The target is an ABC-2 type transport system ATP-binding protein from Bacillota.

Target sequence: MNALEIKNLTKVFDKVTPIKNLNLSVKTGNIFGFLGKNGAGKTTTLKMITGLIKPTSGDIFIKDKKVILGGGTTNCHIGFLPDVPEFYGYMTPREYLKLSGELYGMNSRHINERSQDLLNLVGLDGVNSNRRIGGFSKGMKQRLGIAQALIHNPELILLDEPTSALDPVGRREILDIISSLNHKHTVIFSTHILSDVERICDTIGVLNEGSLSLEGSIEDIKQIYSSQNLKVQILEKDHLKEILKAFSAFDTVKNIRLTDDTLMIYSNNIALCSRNICSFLNNKGLTLKHLEIYECNLEEVFMEVIKNE

Starting minibinder sequence: MSKNPLLLFHFFQEVLKEEKKQFKDDPDEKKFFKKLKKILKKLKKYLKKNENPDISFEKLFKKFYKQ

Structure prediction before any mutation:
Amino acid sequence: MNALEIKNLTKVFDKVTPIKNLNLSVKTGNIFGFLGKNGAGKTTTLKMITGLIKPTSGDIFIKDKKVILGGGTTNCHIGFLPDVPEFYGYMTPREYLKLSGELYGMNSRHINERSQDLLNLVGLDGVNSNRRIGGFSKGMKQRLGIAQALIHNPELILLDEPTSALDPVGRREILDIISSLNHKHTVIFSTHILSDVERICDTIGVLNEGSLSLEGSIEDIKQIYSSQNLKVQILEKDHLKEILKAFSAFDTVKNIRLTDDTLMIYSNNIALCSRNICSFLNNKGLTLKHLEIYECNLEEVFMEVIKNE
Amino acid sequence: MSKNPLLLFHFFQEVLKEEKKQFKDDPDEKKFFKKLKKILKKLKKYLKKNENPDISFEKLFKKFYKQ
């Protein structure tokens, strides 16, 4: 069952088209990583999911209900953390959570109980109840923002760049909180930071120039792109351009590039490719310095996807 | 009960952003909170009458925050 369905979504602003025929499905209970460069259309997409921005064409469904401008009946199922959440510095955390709960029509007793649970969840339960938000660190503000997004116990949580303004310790702590929401909530986590996605997401979508260039589970993507590659170095560096040309003609070589005097070879048959390389070098009287079979990491997979545009 | 709570949340966020620009030296928390609730109440009444508003957030914000 999908918590979110996006069908043929396009958004045009005058001469810019940040979203071009986007299709996306997010399964209930999953943490979905929405990865892309700043300006790739992530925030625009999140705003369309909330009904704040109307798409130029296409449709968005939350639990089979169509999203409309203004949010309609889907808004009560969504929690949202913007990139930079705003707090009035003279308020206490409970005052902010009370205001948020009132927006969702919750009564005071329910708000009080939820607020205590949420402050515990985000690690703010030890903060003096009279402490004003103006004295909070950026990390404490983000934690409060997550608590605020959760006050009404939404089915779908949208987190826009929740770690981007934090130091490494604060970033890990926020990721741990988000990870703890798995199975209880469906989470869409926007980021430009690949390691955040790797750490906590079940599935990802890479947004590049308005469309998804890659989508799937982290493990499936690693398996599909976990090609065995060869690193090859020779001592006779002045022959590297000749070798590059020769190796690129091998049937077993699907792609080859030269980086820092190292030939990086993608092959459909590593064993045969290795033997062909060694045979060629021997016939030419060239000296093999290094031959290594290695697997691409996820960063290399994403760089390959972005490069192919 | 509000039908458009995220839109109200976005208003809340934008009001806070604008108040920080204008009232750096106006610390009256109770006055601010009362003003905010009044704005949100007016917006709730508008949205109840206009279930499918054909007006951008920017126009709604100008209408209810400034006016």

All structures and binding changes here are computational predictions, not measurements.

## Variant 1: Pro27 to Arg

Binder Pro27, in a loop, only grazes target Tyr88 and Tyr90. If we introduce Pro27 to Arg, what we see is about steady predicted binding. The arginine finds no lasting partner, suggesting that this position contributes little. The starting design remains the incumbent.

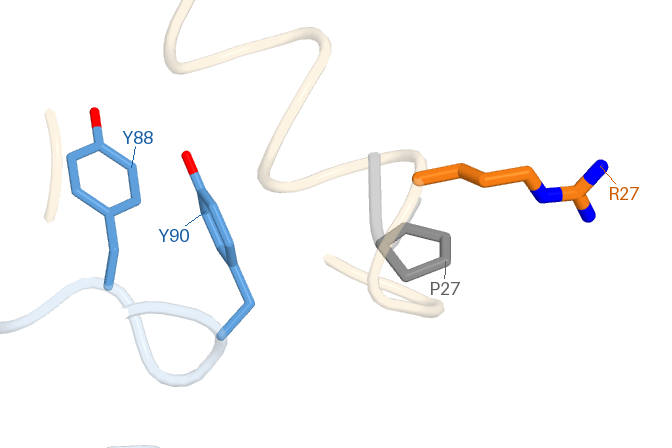
Pro27 to Arg, with the old side chain gray, the new one orange, and target Tyr88 and Tyr90 blue. Here and below, any dashes link polar atoms that lie close in one sampled model; the text goes by what most predictions agree on, which may be fewer bonds.

## Variant 2: Ile55 to Asn

Binder loop residue Ile55 lightly brushes target Leu69. The Ile55 to Asn variant gives a predicted affinity loss and is dropped. Asparagine has the same marginal contact, so the interface does not explain the loss.

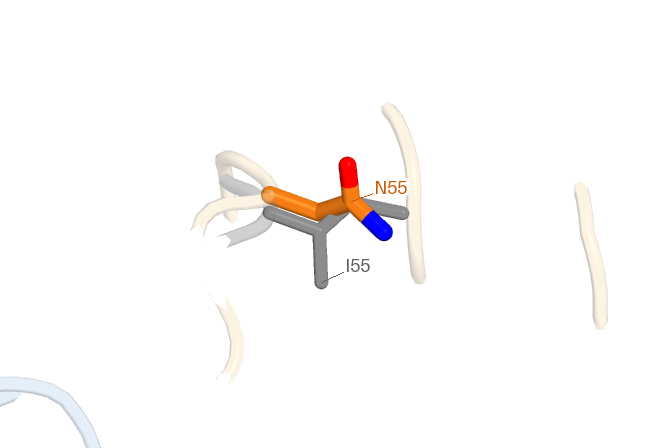
Ile55 to Asn, with no target residue near enough to draw.

## Variant 3: His10 to Ile, Asp26 to Pro

His10, on binder helix 1, rests against target Leu52 and Phe80, while loop residue Asp26 scarcely reaches target Tyr88. Modelled engagement of the target intensifies, and this variant becomes the incumbent.

Ile10 keeps the same hydrophobic partners, which may prefer a nonpolar neighbour. Pro26 lies against target Tyr88 and hydrogen-bonds to it through the backbone, and binder Asn4 gains a hydrogen bond to target Asn75. Neither mutation can be credited alone.

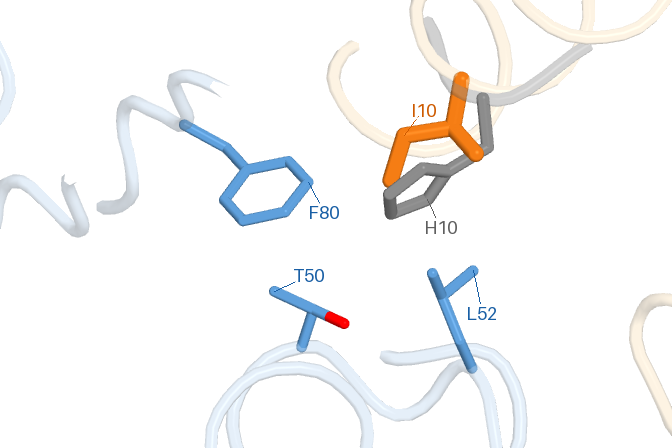
His10 to Ile, with target Thr50, Leu52 and Phe80.

## Variant 4: Phe57 to Tyr

Phe57, on binder helix 3, leans on target Leu52. With Phe57 to Tyr on the binder, predicted binding is down against the incumbent, so Phe57 stays.

Tyrosine adds contacts with target Leu69 and Gly70 and a backbone hydrogen bond with Leu52. However, binder Phe33 trades target Tyr88 and Met91 for Leu99. Accommodating the hydroxyl may cost better packing elsewhere.

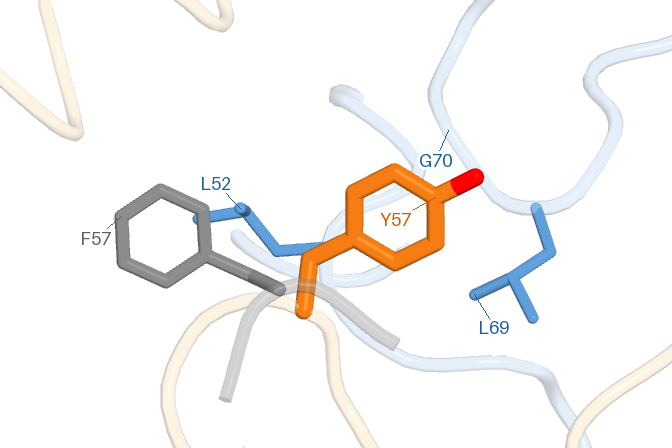
Phe57 to Tyr, with target Leu52, Leu69 and Gly70.

## Variant 5: Glu51 to Gln, Asp54 to Asn

Binder loop residues Glu51 and Asp54 skim target Gly72 and Leu69, respectively. Swapping both acids for amides is expected to leave the complex about as strong, and the incumbent stands.

Gln51 stays peripheral. Backbone hydrogen bonds form between Asn54 and target Leu69, and between binder Phe57 and target Leu52, without evident benefit.

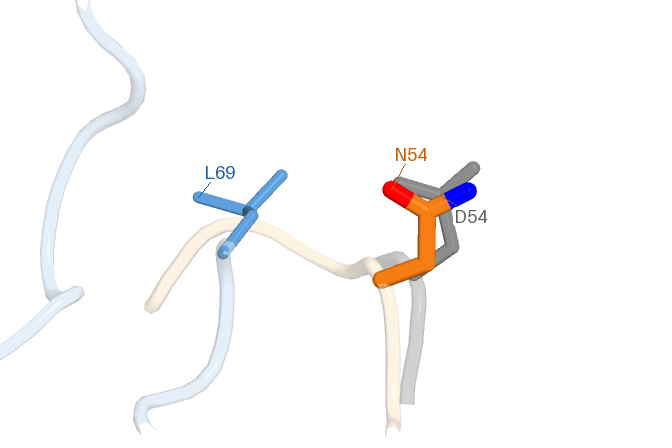
Asp54 to Asn, with target Leu69.

## Variant 6: Gln13 to His

Gln13, on binder helix 1, touches target Glu86 and hydrogen-bonds to its backbone and to target Tyr96. If we introduce Gln13 to His, the prediction is looser binding, so Gln13 stays.

Histidine contacts target Pro82, Pro85 and Glu86 and bonds to the Val84 and Glu86 backbones. The Tyr96 bond disappears, though, and binder Leu6 leaves target Phe80. The flexible amide probably bridges Glu86 and Tyr96 better than a ring can.

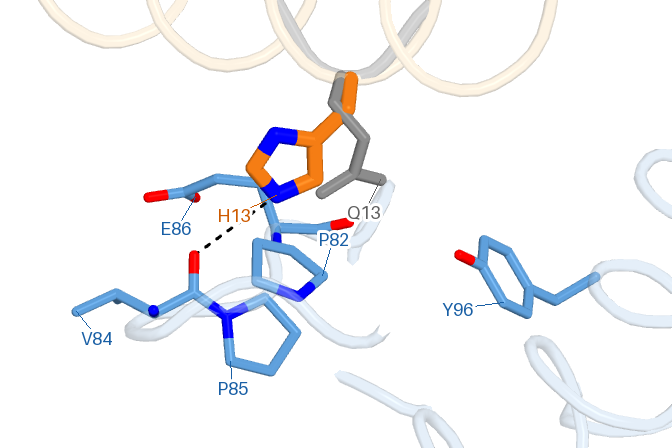
Gln13 to His, with target Pro82, Val84, Pro85, Glu86 and Tyr96.

## Variant 7: Lys20 to Tyr

Lys20, on binder helix 1, forms a salt bridge with target Glu86 and a hydrogen bond to the target Phe87 backbone. Lys20 to Tyr yields a loss in predicted affinity and is set aside. Tyrosine bonds to the target Gly89 backbone instead, apparently a poor exchange for the charge pair.

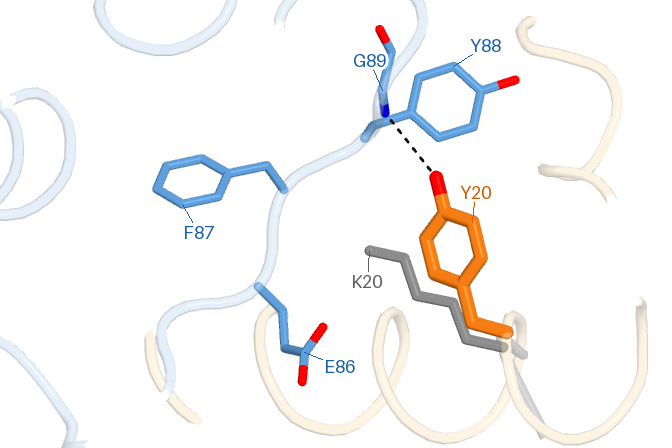
Lys20 to Tyr, with target Glu86, Phe87, Tyr88 and Gly89.

## Variant 8: Pro5 to Gly

Pro5, early in binder helix 1, sits against target Cys76 and Tyr104. Computed engagement by the Pro5 to Gly variant intensifies, making it the incumbent.

Glycine hardly touches target Leu103 and Tyr104, but binder Met1 now meets target His152, and binder Ser2 pairs backbones with Tyr104. Removing the rigid ring may let the N-terminus settle onto the target, outweighing the hydrogen bonds that binder Asn4 loses.

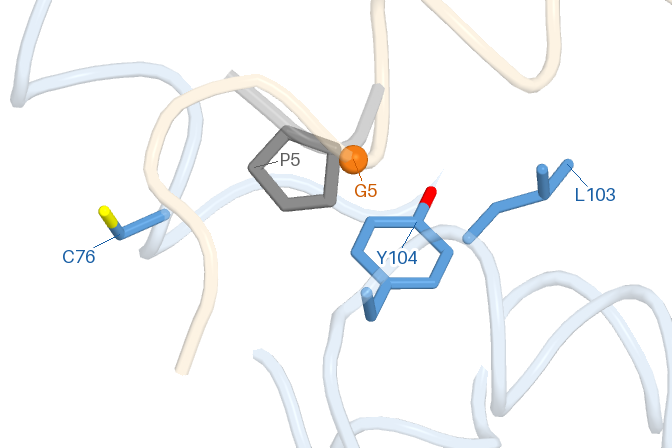
Pro5 to Gly, with target Cys76, Leu103 and Tyr104.

## Variant 9: Ser56 to Met

Binder loop residue Ser56 has only glancing contact with target Leu52 and Leu69. With Ser56 to Met, predicted binding is far below the incumbent's, and Ser56 is retained.

Methionine makes no stable target contact. Target Leu52 gains binder Leu7 but loses its packing with binder Ile10 and its backbone bond with binder Phe57. The small serine may support a loop shape that seats these residues.

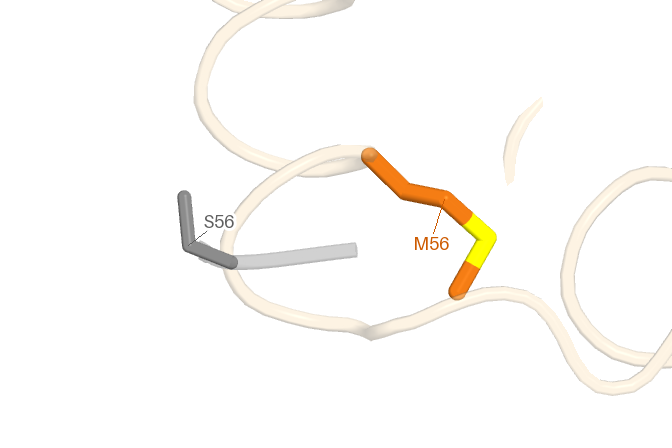
Ser56 to Met, with the old binder overlaid on the new pose and no target residue near enough to draw.

## Variant 10: Asp25 to Ala

Binder loop residue Asp25 lies against target Tyr88 and Tyr90 and hydrogen-bonds to the Gly89 backbone. Asp25 to Ala is expected to weaken the complex and is not kept. Alanine holds none of these contacts, probably because it is too short and lacks a polar side chain.

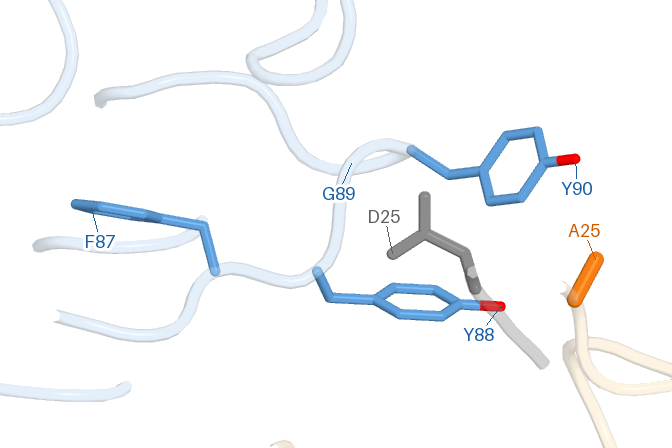
Asp25 to Ala, with target Phe87, Tyr88, Gly89 and Tyr90.

## Variant 11: Ser2 to Phe, Gly5 to Ala

Binder Ser2 touches target Tyr104 and shares a backbone hydrogen bond with it, while binder Gly5 grazes target Leu103 and Tyr104. If we introduce both mutations, we see far looser predicted binding, and the incumbent stands.

Ala5 now presses on Tyr104, while Phe2 loses the backbone bond and scarcely touches the target. A side chain at position 5 may displace the N-terminus, as proline may have, but the mutations are not separated here.

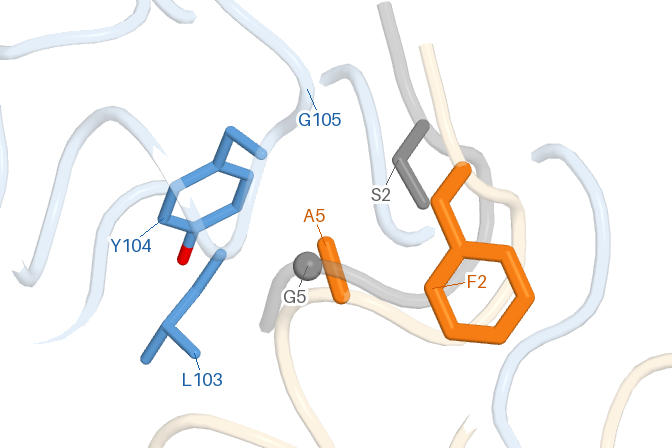
Ser2 to Phe and Gly5 to Ala, with target Leu103, Tyr104 and Gly105.

## Variant 12: Phe12 to Met

Phe12, on binder helix 1, packs against target Tyr96 and Leu99. The Phe12 to Met variant brings a predicted affinity gain and becomes the incumbent.

Methionine keeps both partners and also reaches target Leu103, while binder Phe9 and Gln13 pick up target Pro82. A flexible chain seems to fit this hydrophobic patch better than a rigid ring.

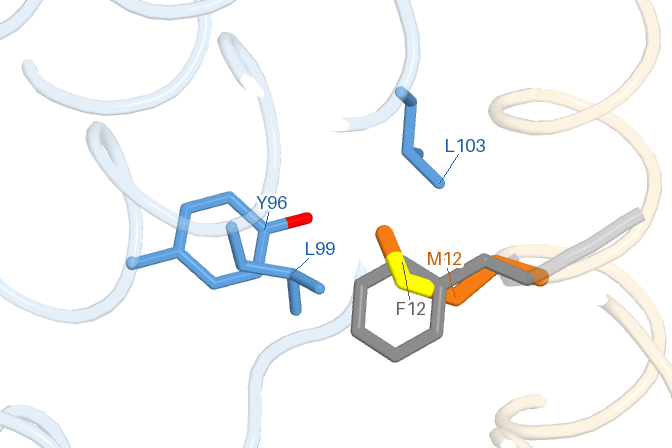
Phe12 to Met, with target Tyr96, Leu99 and Leu103.

## Variant 13: Lys17 to Met, Glu29 to His

Lys17, on binder helix 1, just brushes target Glu86. Glu29, on helix 2, contacts target Tyr88 and Tyr90 and hydrogen-bonds to the Gly89 and Tyr90 backbones. Modelled engagement by this variant wanes, and neither mutation is kept.

Met17 rests on Glu86, and His29 keeps both tyrosines but loses the hydrogen bonds. That loss, or removing a positive charge near Glu86, could be responsible.

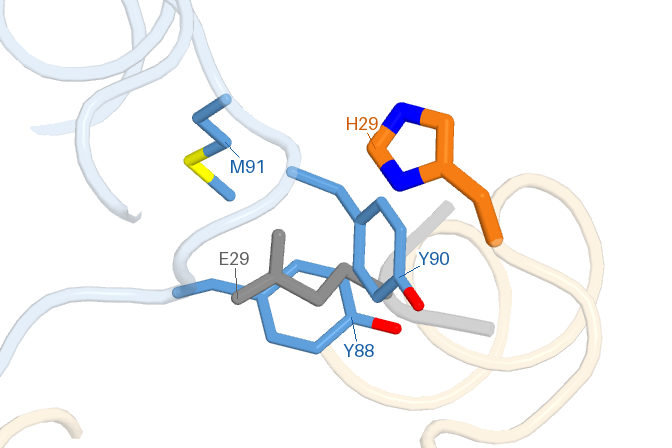
Glu29 to His, with the old binder overlaid on the new pose beside target Tyr88, Tyr90 and Met91.

## Variant 14: Phe9 to Tyr

Phe9, on binder helix 1, contacts target Pro82 and Gln148. With Phe9 to Tyr, predicted binding is roughly flat against the incumbent, so Phe9 stays. Tyrosine keeps both contacts and hydrogen-bonds to Gln148, perhaps only repaying the cost of stripping water from its hydroxyl.

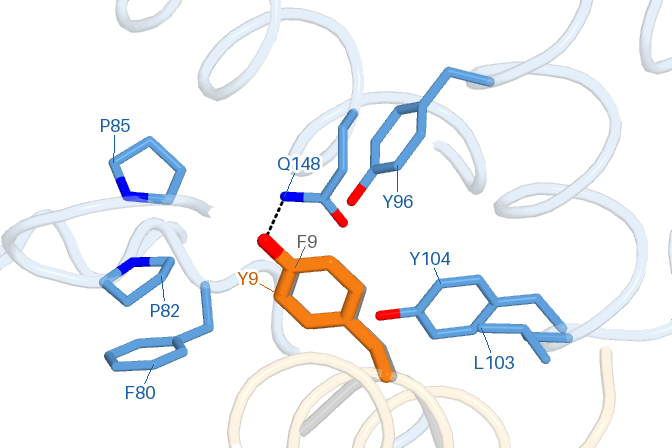
Phe9 to Tyr, among target residues including Phe80, Pro82 and Gln148.

## Variant 15: Ser2 to Phe, Leu16 to Ile

Binder Ser2 still pairs backbones with target Tyr104, and Leu16, on binder helix 1, contacts target Glu86, Phe87 and Tyr88. Together the mutations are expected to strengthen the complex, and both are carried forward.

Phe2 keeps the Tyr104 bond and packing, while Ile16 retains Glu86 and Tyr88. Binder Lys3 gains a backbone bond with target Cys76, and binder Asn4 bonds again to target Gly70 and Asn75. A better-seated N-terminus may explain the gain, though neither mutation is isolated. Phe2 is tolerated here, which casts suspicion on Ala5 in variant 11.

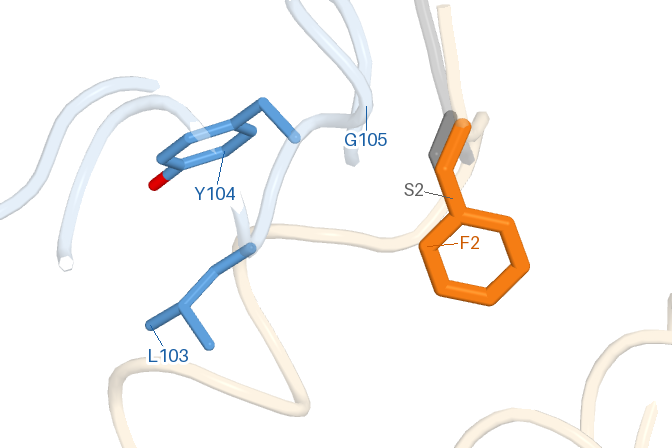
Ser2 to Phe, with target Leu103, Tyr104 and Gly105.

## The best design

Variant 15 is the overall best, with far stronger predicted binding than the start. It carries Ser2 to Phe, Pro5 to Gly, His10 to Ile, Phe12 to Met, Leu16 to Ile and Asp26 to Pro.

Final sequence: MFKNGLLLFIFMQEVIKEEKKQFKDPPDEKKFFKKLKKILKKLKKYLKKNENPDISFEKLFKKFYKQ

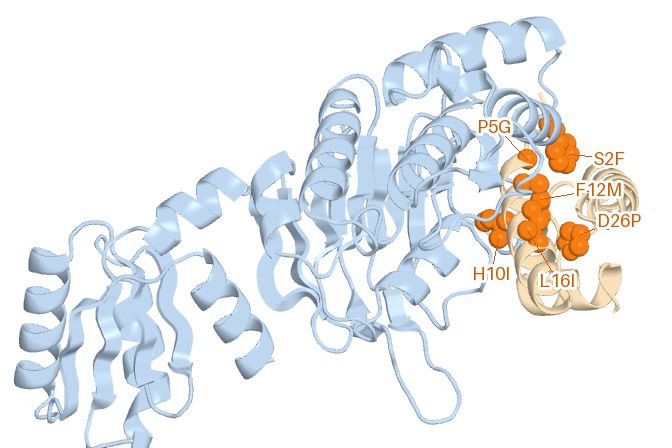
The final complex, with the target pale blue, the binder pale orange and the mutated side chains as orange spheres.

## What this target wants

The predictions favor a hydrophobic face on binder helix 1: an aromatic ring at 9 against target Pro82, isoleucine at 10 against Leu52 and Phe80, flexible methionine at 12 against Tyr96, Leu99 and Leu103, and a branched chain at 16 against Tyr88. Binder Phe33 and Phe57 extend this packing.

Along target Glu86 to Tyr90, they favor polar binder partners: glutamine at 13, a positive charge at 20, and acids that bond to the target backbone at 25 and possibly 29. Glycine at 5 appears to let the binder's N-terminus pair with target Tyr104.

They disfavor proline and probably alanine at binder position 5, asparagine at 55, tyrosine at 57 and especially methionine at 56. Residues with little target contact can still matter, and an added hydrogen bond does not guarantee better predicted binding.